Shaping a nanobody to fit DinB

A tryptophan on a surface loop marks this site on the damage-inducible protein DinB from the Bacteroidota/Chlorobiota group. Beside it, helices present a hydrophobic patch and a cluster of histidines. All the structures and outcomes described here are computed, by predicting each complex and assessing its interface, and none is measured.

Target sequence: MKEHFLKLFEYNNWANNKILEIILKENDFPQIALKYFSHLLIAEKTWMVRIKSKEVPSNDFWPEISKNEFRELINKNINEYLELINNSNDKLFDEKIKYKTSKGIEFDSTLKDILTHISMHSMYHRGQVNTALRNSGLEPVNIDFITYTRI

Starting nanobody: QVQLVESGGGLVQAGGSLRLSCAASESLDSIYLMGWFRQAPGPEREFVATIVPSNGKTYYRNSVKGRFTISRDNAKNTVYLQMNNMKPEDTAVYYCAAFTLDEETDDNLEDYWGQGTQVTVSS

Structure prediction before any mutation:
Amino acid sequence: MKEHFLKLFEYNNWANNKILEIILKENDFPQIALKYFSHLLIAEKTWMVRIKSKEVPSNDFWPEISKNEFRELINKNINEYLELINNSNDKLFDEKIKYKTSKGIEFDSTLKDILTHISMHSMYHRGQVNTALRNSGLEPVNIDFITYTRI
Amino acid sequence: QVQLVESGGGLVQAGGSLRLSCAASESLDSIYLMGWFRQAPGPEREFVATIVPSNGKTYYRNSVKGRFTISRDNAKNTVYLQMNNMKPEDTAVYYCAAFTLDEETDDNLEDYWGQGTQVTVSS
């Protein structure tokens, strides 16, 4: 289970950096694509706070993030997730984590379900980034997981 | 559900002006991002200008900066695109779009599109 999550989160980092490359290159990078990218990175950060059983500091899940701030956020997120996964084991992956949603409602979920959710959630929103790129006259980025496994 | 009603398209000579309007069926306070996209024959749709209705912050495609101005009237739930010094390359179908937060999850934007209005710039 550890090796699988390491691969998923290394992929997540690779895909986020592919999008960042376009953000830094394009003068006309569309605002709606930036909003989706900001959101997925903030969700990654927010879930780490929840995993640590800490109070989420902000209800703004759609913040405006500068181009320079994206790199720092990507790097901080991946470093924290890789550290968490490397220090985990099958028992810890099955442990339930209690957390509150942005609306204050309590749930619990296993660590493995949370990590799976984060991987899927980020890929879902990267798909919306690509849709926004296409709708704005830019080429979408090939960020398919299977493409990554062939490198 | 947000419905968008566009008006103000038509034919204009190069160097002329047009003003597009987009009335939303809901308060602009419930709209996260709103603006204009255009599609000419052949090429894909492209972003033109967007506005954040809550604070009035605006974003423009570089090719329209200084010529086009997006604005809002929150009392009328309406966004405007003032297009000045128009050029033949501005010829396209112009679409109004609105993006709202998904009230159930806080996790998605829902997009709503107008039917489009033709803008034609003649030489």

The nanobody's CDR3 loop places Leu101 and Leu109 against that tryptophan, Trp62, and Asp107 among the histidines. Its CDR1 and CDR2 loops meet the helix carrying the target's Gln31, Ile32 and Lys35. Each mutant is made from the working design, the best so far, and compared with it.

The first mutant, K57R with L109F, is predicted to bind about as tightly as the start, but in a different pose. The nanobody's Lys57 formed a salt bridge with target Glu64, whereas Arg57 pairs with target Asp108, close to the like charge of target Lys96. Leu109 lay against DinB's Tyr36 and Trp62, whereas Phe109 meets its Ile105. The result says little about fit at the original site, and neither swap is kept.

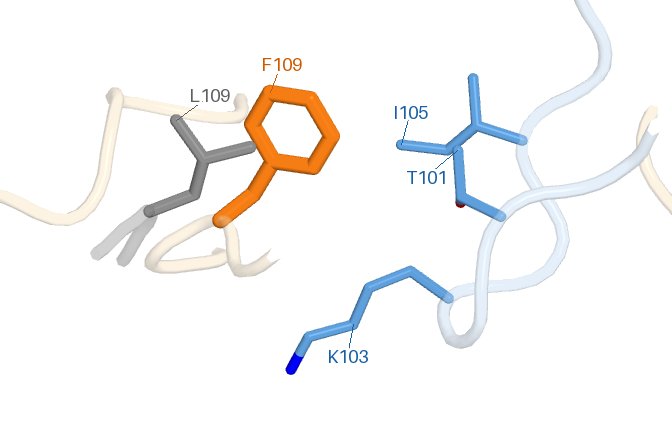
L109F near target Thr101, Lys103 and Ile105, with the old binder laid onto the new pose, the old side chain gray, the new one orange and target residues blue. Here and below, any dashes link polar atoms that lie close in one sampled model; the discussion ignores those that don't recur across predictions.

Combining T50L with N108T weakens predicted binding. The nanobody's Thr50 only grazes target Gln31, but its Asn108 hydrogen-bonds to target Tyr124 and Gln128. Threonine may be too short to replace that amide, although the mutant has no reliable pose in which to check.

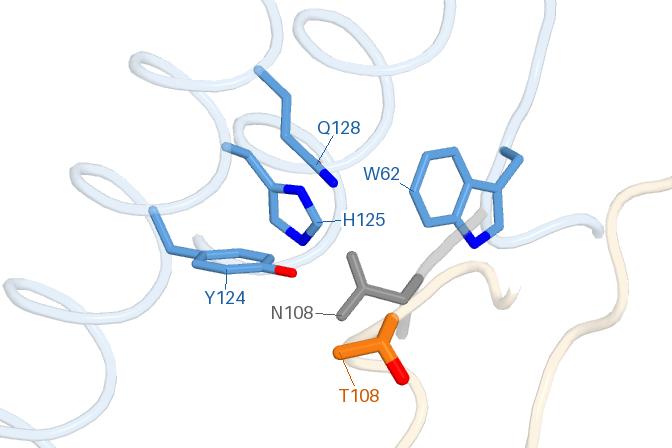
N108T beside target Tyr124, His125 and Gln128.

With L33Q and N108I, the nanobody is again expected to bind more weakly. Its Leu33, which rests on target Ile32, becomes polar, while position 108 loses its hydrogen-bonding side chain. Either mismatch could be responsible, and the mutant's placement is uncertain.

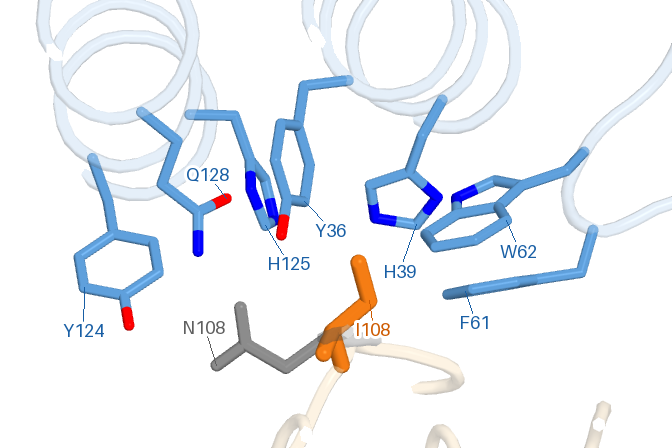
N108I among target Trp62, Tyr124, His125 and Gln128.

The swaps L33F and F99Y also give weaker predicted binding. In the working design, Leu33 and Phe99 both press on DinB's Ile32. An extra ring might crowd this spot, or a hydroxyl might be buried without a partner, but no dependable pose distinguishes these possibilities.

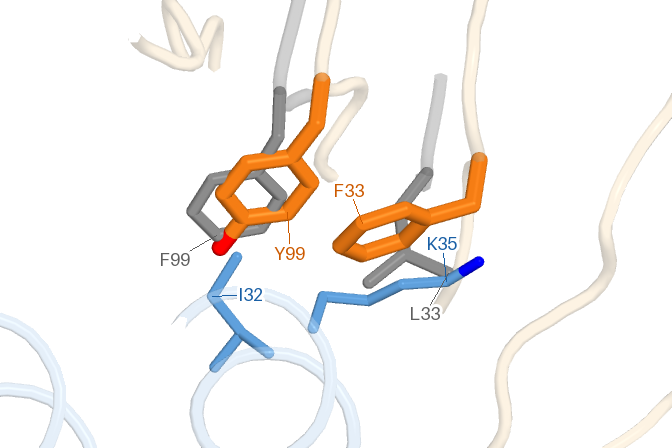
L33F and F99Y near target Ile32 and Lys35.

A mutant carrying L33I and Y59E is predicted to bind more weakly, and its position is unresolved. The nanobody's Tyr59 lies against target Gln31 and hydrogen-bonds to target Glu64. Glutamate removes the ring and may repel that acid, while isoleucine changes the shape offered to target Ile32.

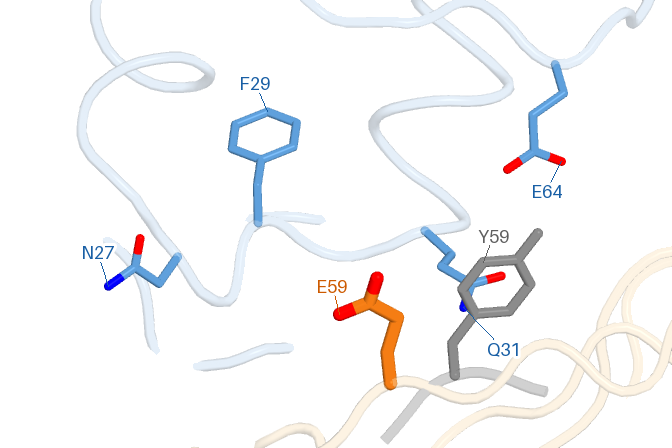
Y59E near target Asn27, Gln31 and Glu64.

Pairing V52E with F99W makes the nanobody bind more tightly in the prediction. Its Val52 had no consistent partner, but Glu52 reaches from CDR2 to form a salt bridge with target Lys35. Trp99 keeps the contact with target Ile32 using a larger ring. There are apparent costs around target Glu64, which has the new acid nearby and loses its packing with the nanobody's Lys57 and its hydrogen bond from Tyr59. The salt bridge, the broader ring or both presumably outweigh these. This becomes the working design.

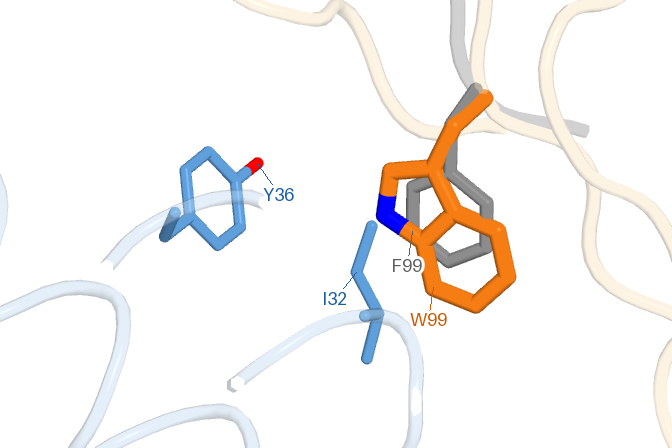
F99W beside target Ile32 and Tyr36.

The reversal E52V, made together with E104D, is computed to bind more weakly. The salt bridge to target Lys35 disappears. Position 104 only brushes target Lys103 with either acid, but the nanobody's neighbouring Glu103 loses its backbone hydrogen bond to that lysine. Evidently it is not enough that the nanobody's Tyr59 regains its bond to Glu64 and its Arg61 pairs with target Asp28. This supports a role for Glu52 without isolating it.

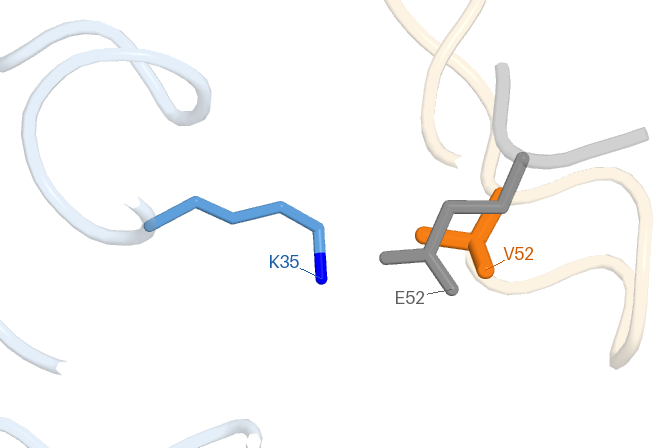
E52V beside target Lys35.

Predicted binding is much weaker with D107Y and N108V. The nanobody's Asp107 hydrogen-bonds through its side chain to target His39 and His121, and its Asn108 to target Gln128. Those bonds give way to packing, with Tyr107 against DinB's His121 and Tyr124, and Val108 also against Tyr124. This part of the site seems to need well-placed polar groups more than added hydrophobic surface.

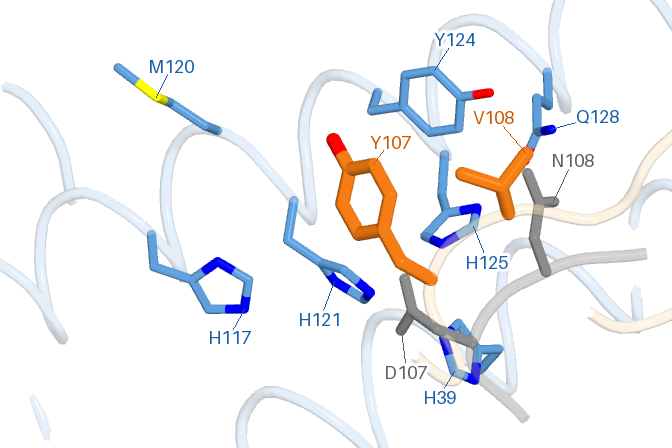
D107Y and N108V among target His39, His121, Tyr124, His125 and Gln128.

When D107Y comes with L109F, the mutant is likewise expected to bind far more weakly, and it cannot be placed reliably. The carboxylate facing the histidines is gone, and a rigid ring replaces the leucine that fits against target Tyr36 and Trp62. The enlarged CDR3 may no longer fit.

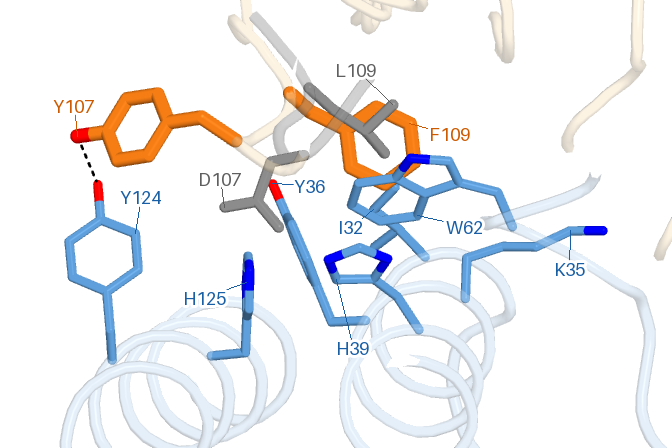
D107Y and L109F near target Tyr36, His39, Trp62 and His125.

Together, E52Q and N108E sharply weaken modelled binding. The first swap neutralizes the partner of target Lys35, and the second puts a longer, charged side chain where an amide bonded to target Gln128. Net charge is unchanged, suggesting that its location matters, though no trustworthy pose shows how.

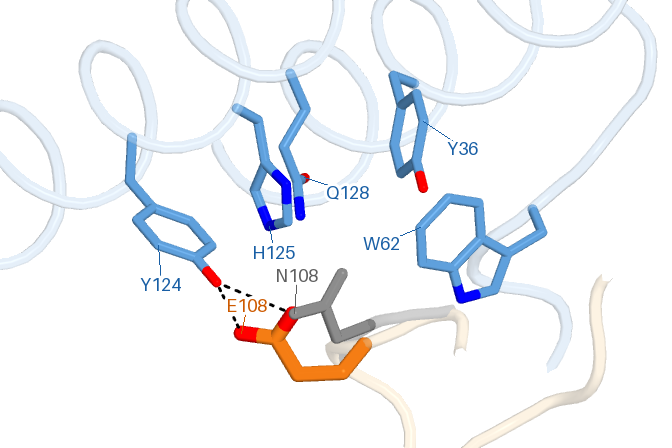
N108E near target Tyr124, His125 and Gln128.

The mutant with Y32G and L109G is predicted to bind much more weakly and has no clear pose. The nanobody's Tyr32 rests against target Lys35 and Trp62, and its Leu109 against Tyr36 and Trp62. Glycines strip away that packing around the tryptophan and probably loosen both loops as well.

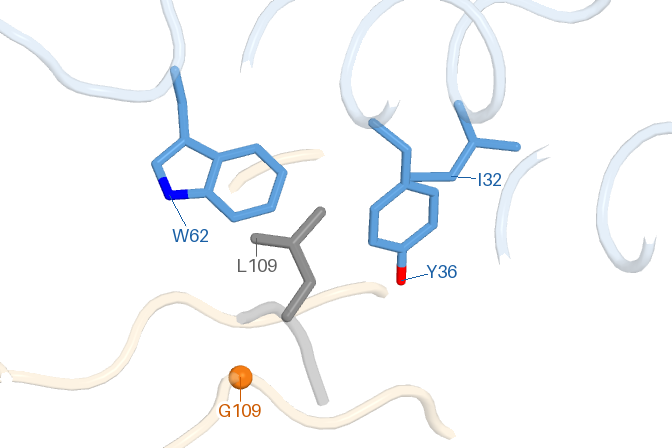
L109G near target Ile32, Tyr36 and Trp62, with the mutant laid onto the earlier design's pose.

With D106N and D111A, the prediction is for tighter binding. The nanobody's Asn106 keeps the backbone hydrogen bond that aspartate made to target Trp62, and position 111 has no lasting contact before or after. These contacts do not explain the gain. Nearby, however, the nanobody's Leu109 recovers a backbone hydrogen bond to target Tyr36 that was present at the start, so removing the negative charges may help CDR3 settle. Both swaps join the working design.

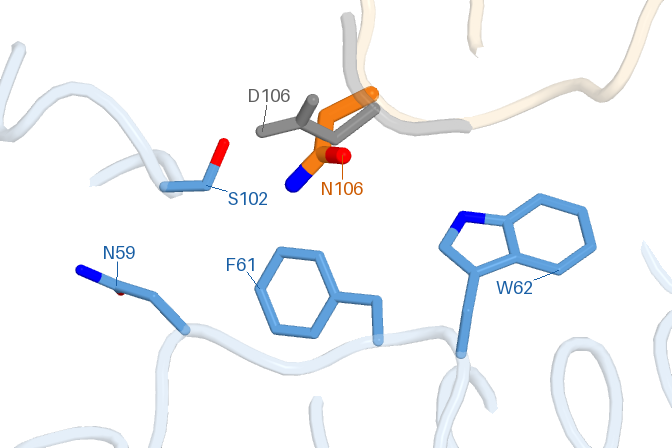
D106N beside target Asn59, Phe61, Trp62 and Ser102.

Introducing E104G and D107S leaves the nanobody binding far more weakly in the calculation, with its placement in doubt. Its Glu104 hardly meets target Lys103, so the likelier cause is that serine cannot reproduce Asp107's bonds to the histidines. Added flexibility from glycine could also contribute.

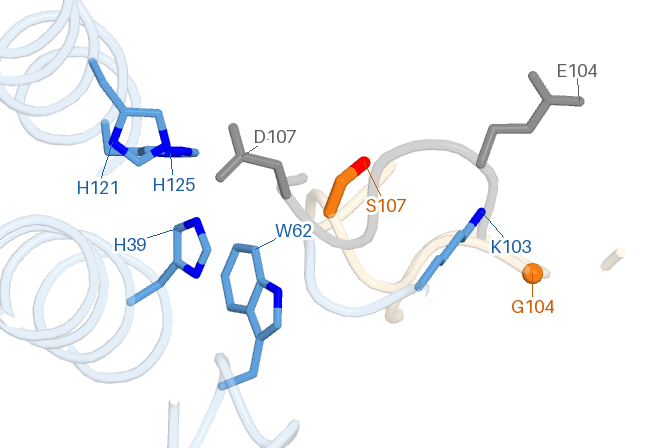
D107S and E104G near target His39, Lys103, His121 and His125.

The conservative pair Y59F and D107E is predicted to bind more weakly. The nanobody's Phe59 still lies on target Gln31, and its Glu107 hydrogen-bonds to target His39, His121 and His125, but the backbone bond from position 107 to His39 is lost. The longer acid may reach the histidines only by displacing the loop, although the missing hydroxyl at position 59 cannot be excluded as a cause.

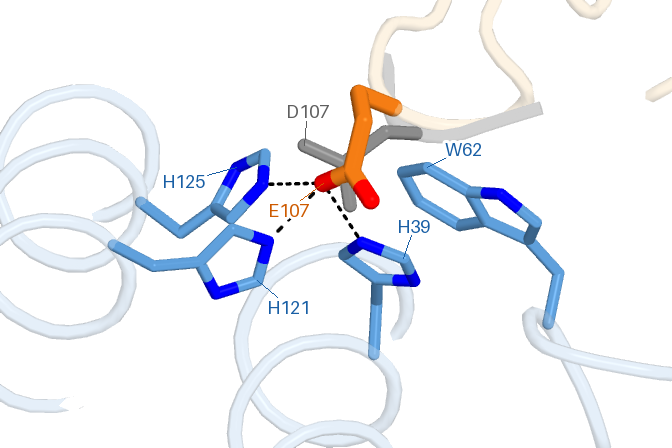
D107E among target His39, Trp62, His121 and His125.

Much weaker binding is predicted for L101W with D107S, and no convincing pose emerges. Serine again removes the carboxylate from the histidine cluster, while tryptophan may be too large where the nanobody's Leu101 meets target Trp62. The similar outcomes of both serine mutants point toward their shared swap.

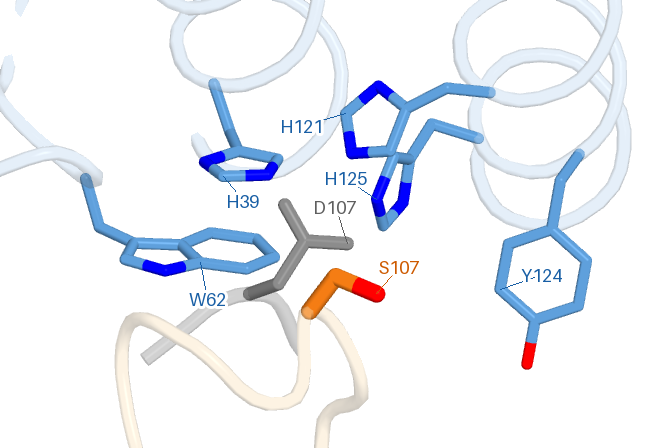
D107S near target His39, His121, Tyr124 and His125.

After the swaps Y59T and L109I, the nanobody is expected to bind far more weakly. Its Thr59 still touches target Gln31, and its Ile109 still touches Tyr36 and Trp62. However, position 109 loses its backbone hydrogen bond to Tyr36, and the adjacent Asn108 loses its bond to target Gln128. Isoleucine branches closer to the backbone than leucine and may distort this stretch of CDR3, while threonine offers less surface than tyrosine.

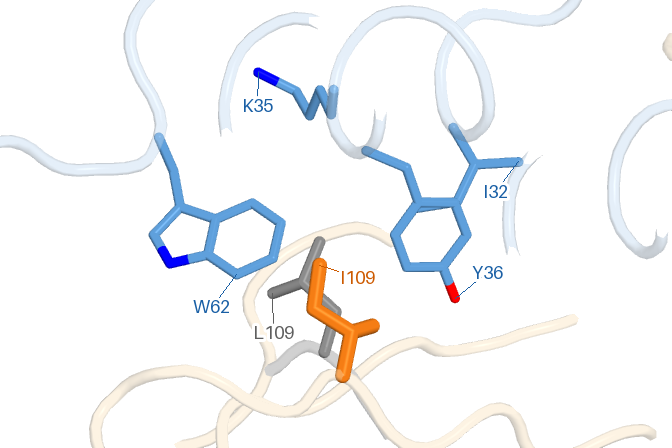
L109I beside target Ile32, Lys35, Tyr36 and Trp62.

The combination of Y32F and T100V is predicted to bind more tightly. In the working design, Tyr32 by now only rests on target Trp62, without its earlier hydrogen bond to that residue's backbone. Phe32 lies against both Trp62 and Lys35, so shedding the hydroxyl may let the ring sit better. The nanobody's position 100 has no regular target contact as either residue, but valine could influence the shape of CDR3. Both swaps are kept.

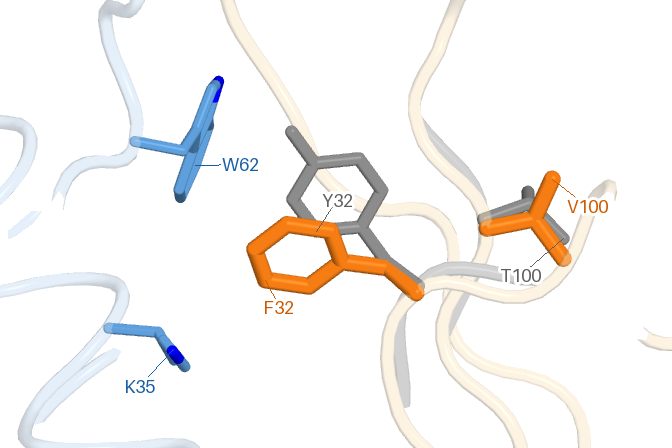
Y32F and T100V with target Lys35 and Trp62.

The best design overall carries Y32F, V52E, F99W, T100V, D106N and D111A, and is predicted to bind much more tightly than the start.

Final nanobody: QVQLVESGGGLVQAGGSLRLSCAASESLDSIFLMGWFRQAPGPEREFVATIEPSNGKTYYRNSVKGRFTISRDNAKNTVYLQMNNMKPEDTAVYYCAAWVLDEETNDNLEAYWGQGTQVTVSS

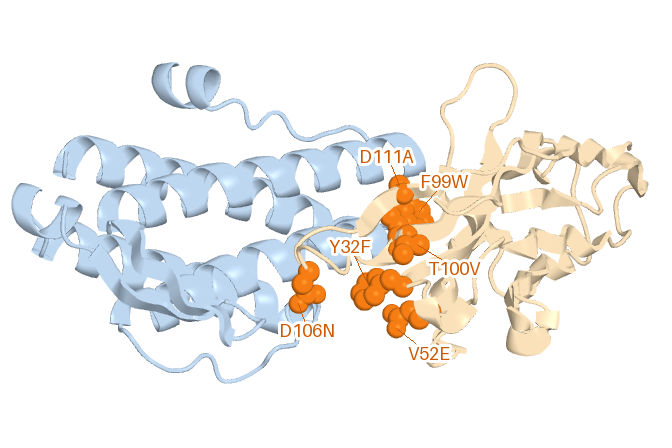
The whole final complex, with the target pale blue, the binder pale orange and side chains that differ from the start as orange spheres.

Against this target, the predictions favor a CDR3 that keeps Asp107, Asn108 and Leu109: a short acid for DinB's His39, His121 and His125, a neutral amide for its Gln128, and a leucine for its Tyr36 and Trp62. Around these, they favor hydrophobic packing, with the binder's Phe32 and Leu101 on target Trp62, its Leu33 and Trp99 on Ile32, and its Tyr59 on Gln31. They also favor an acid at binder position 52 facing target Lys35, and neutral residues at 106 and 111. Because the swaps came in pairs, each individual preference is an inference. The predictions argue against replacing the binder's Asp107 even with another acid, giving up the amide at 108, reshaping Leu109, or stripping away the side chains that surround the target's tryptophan.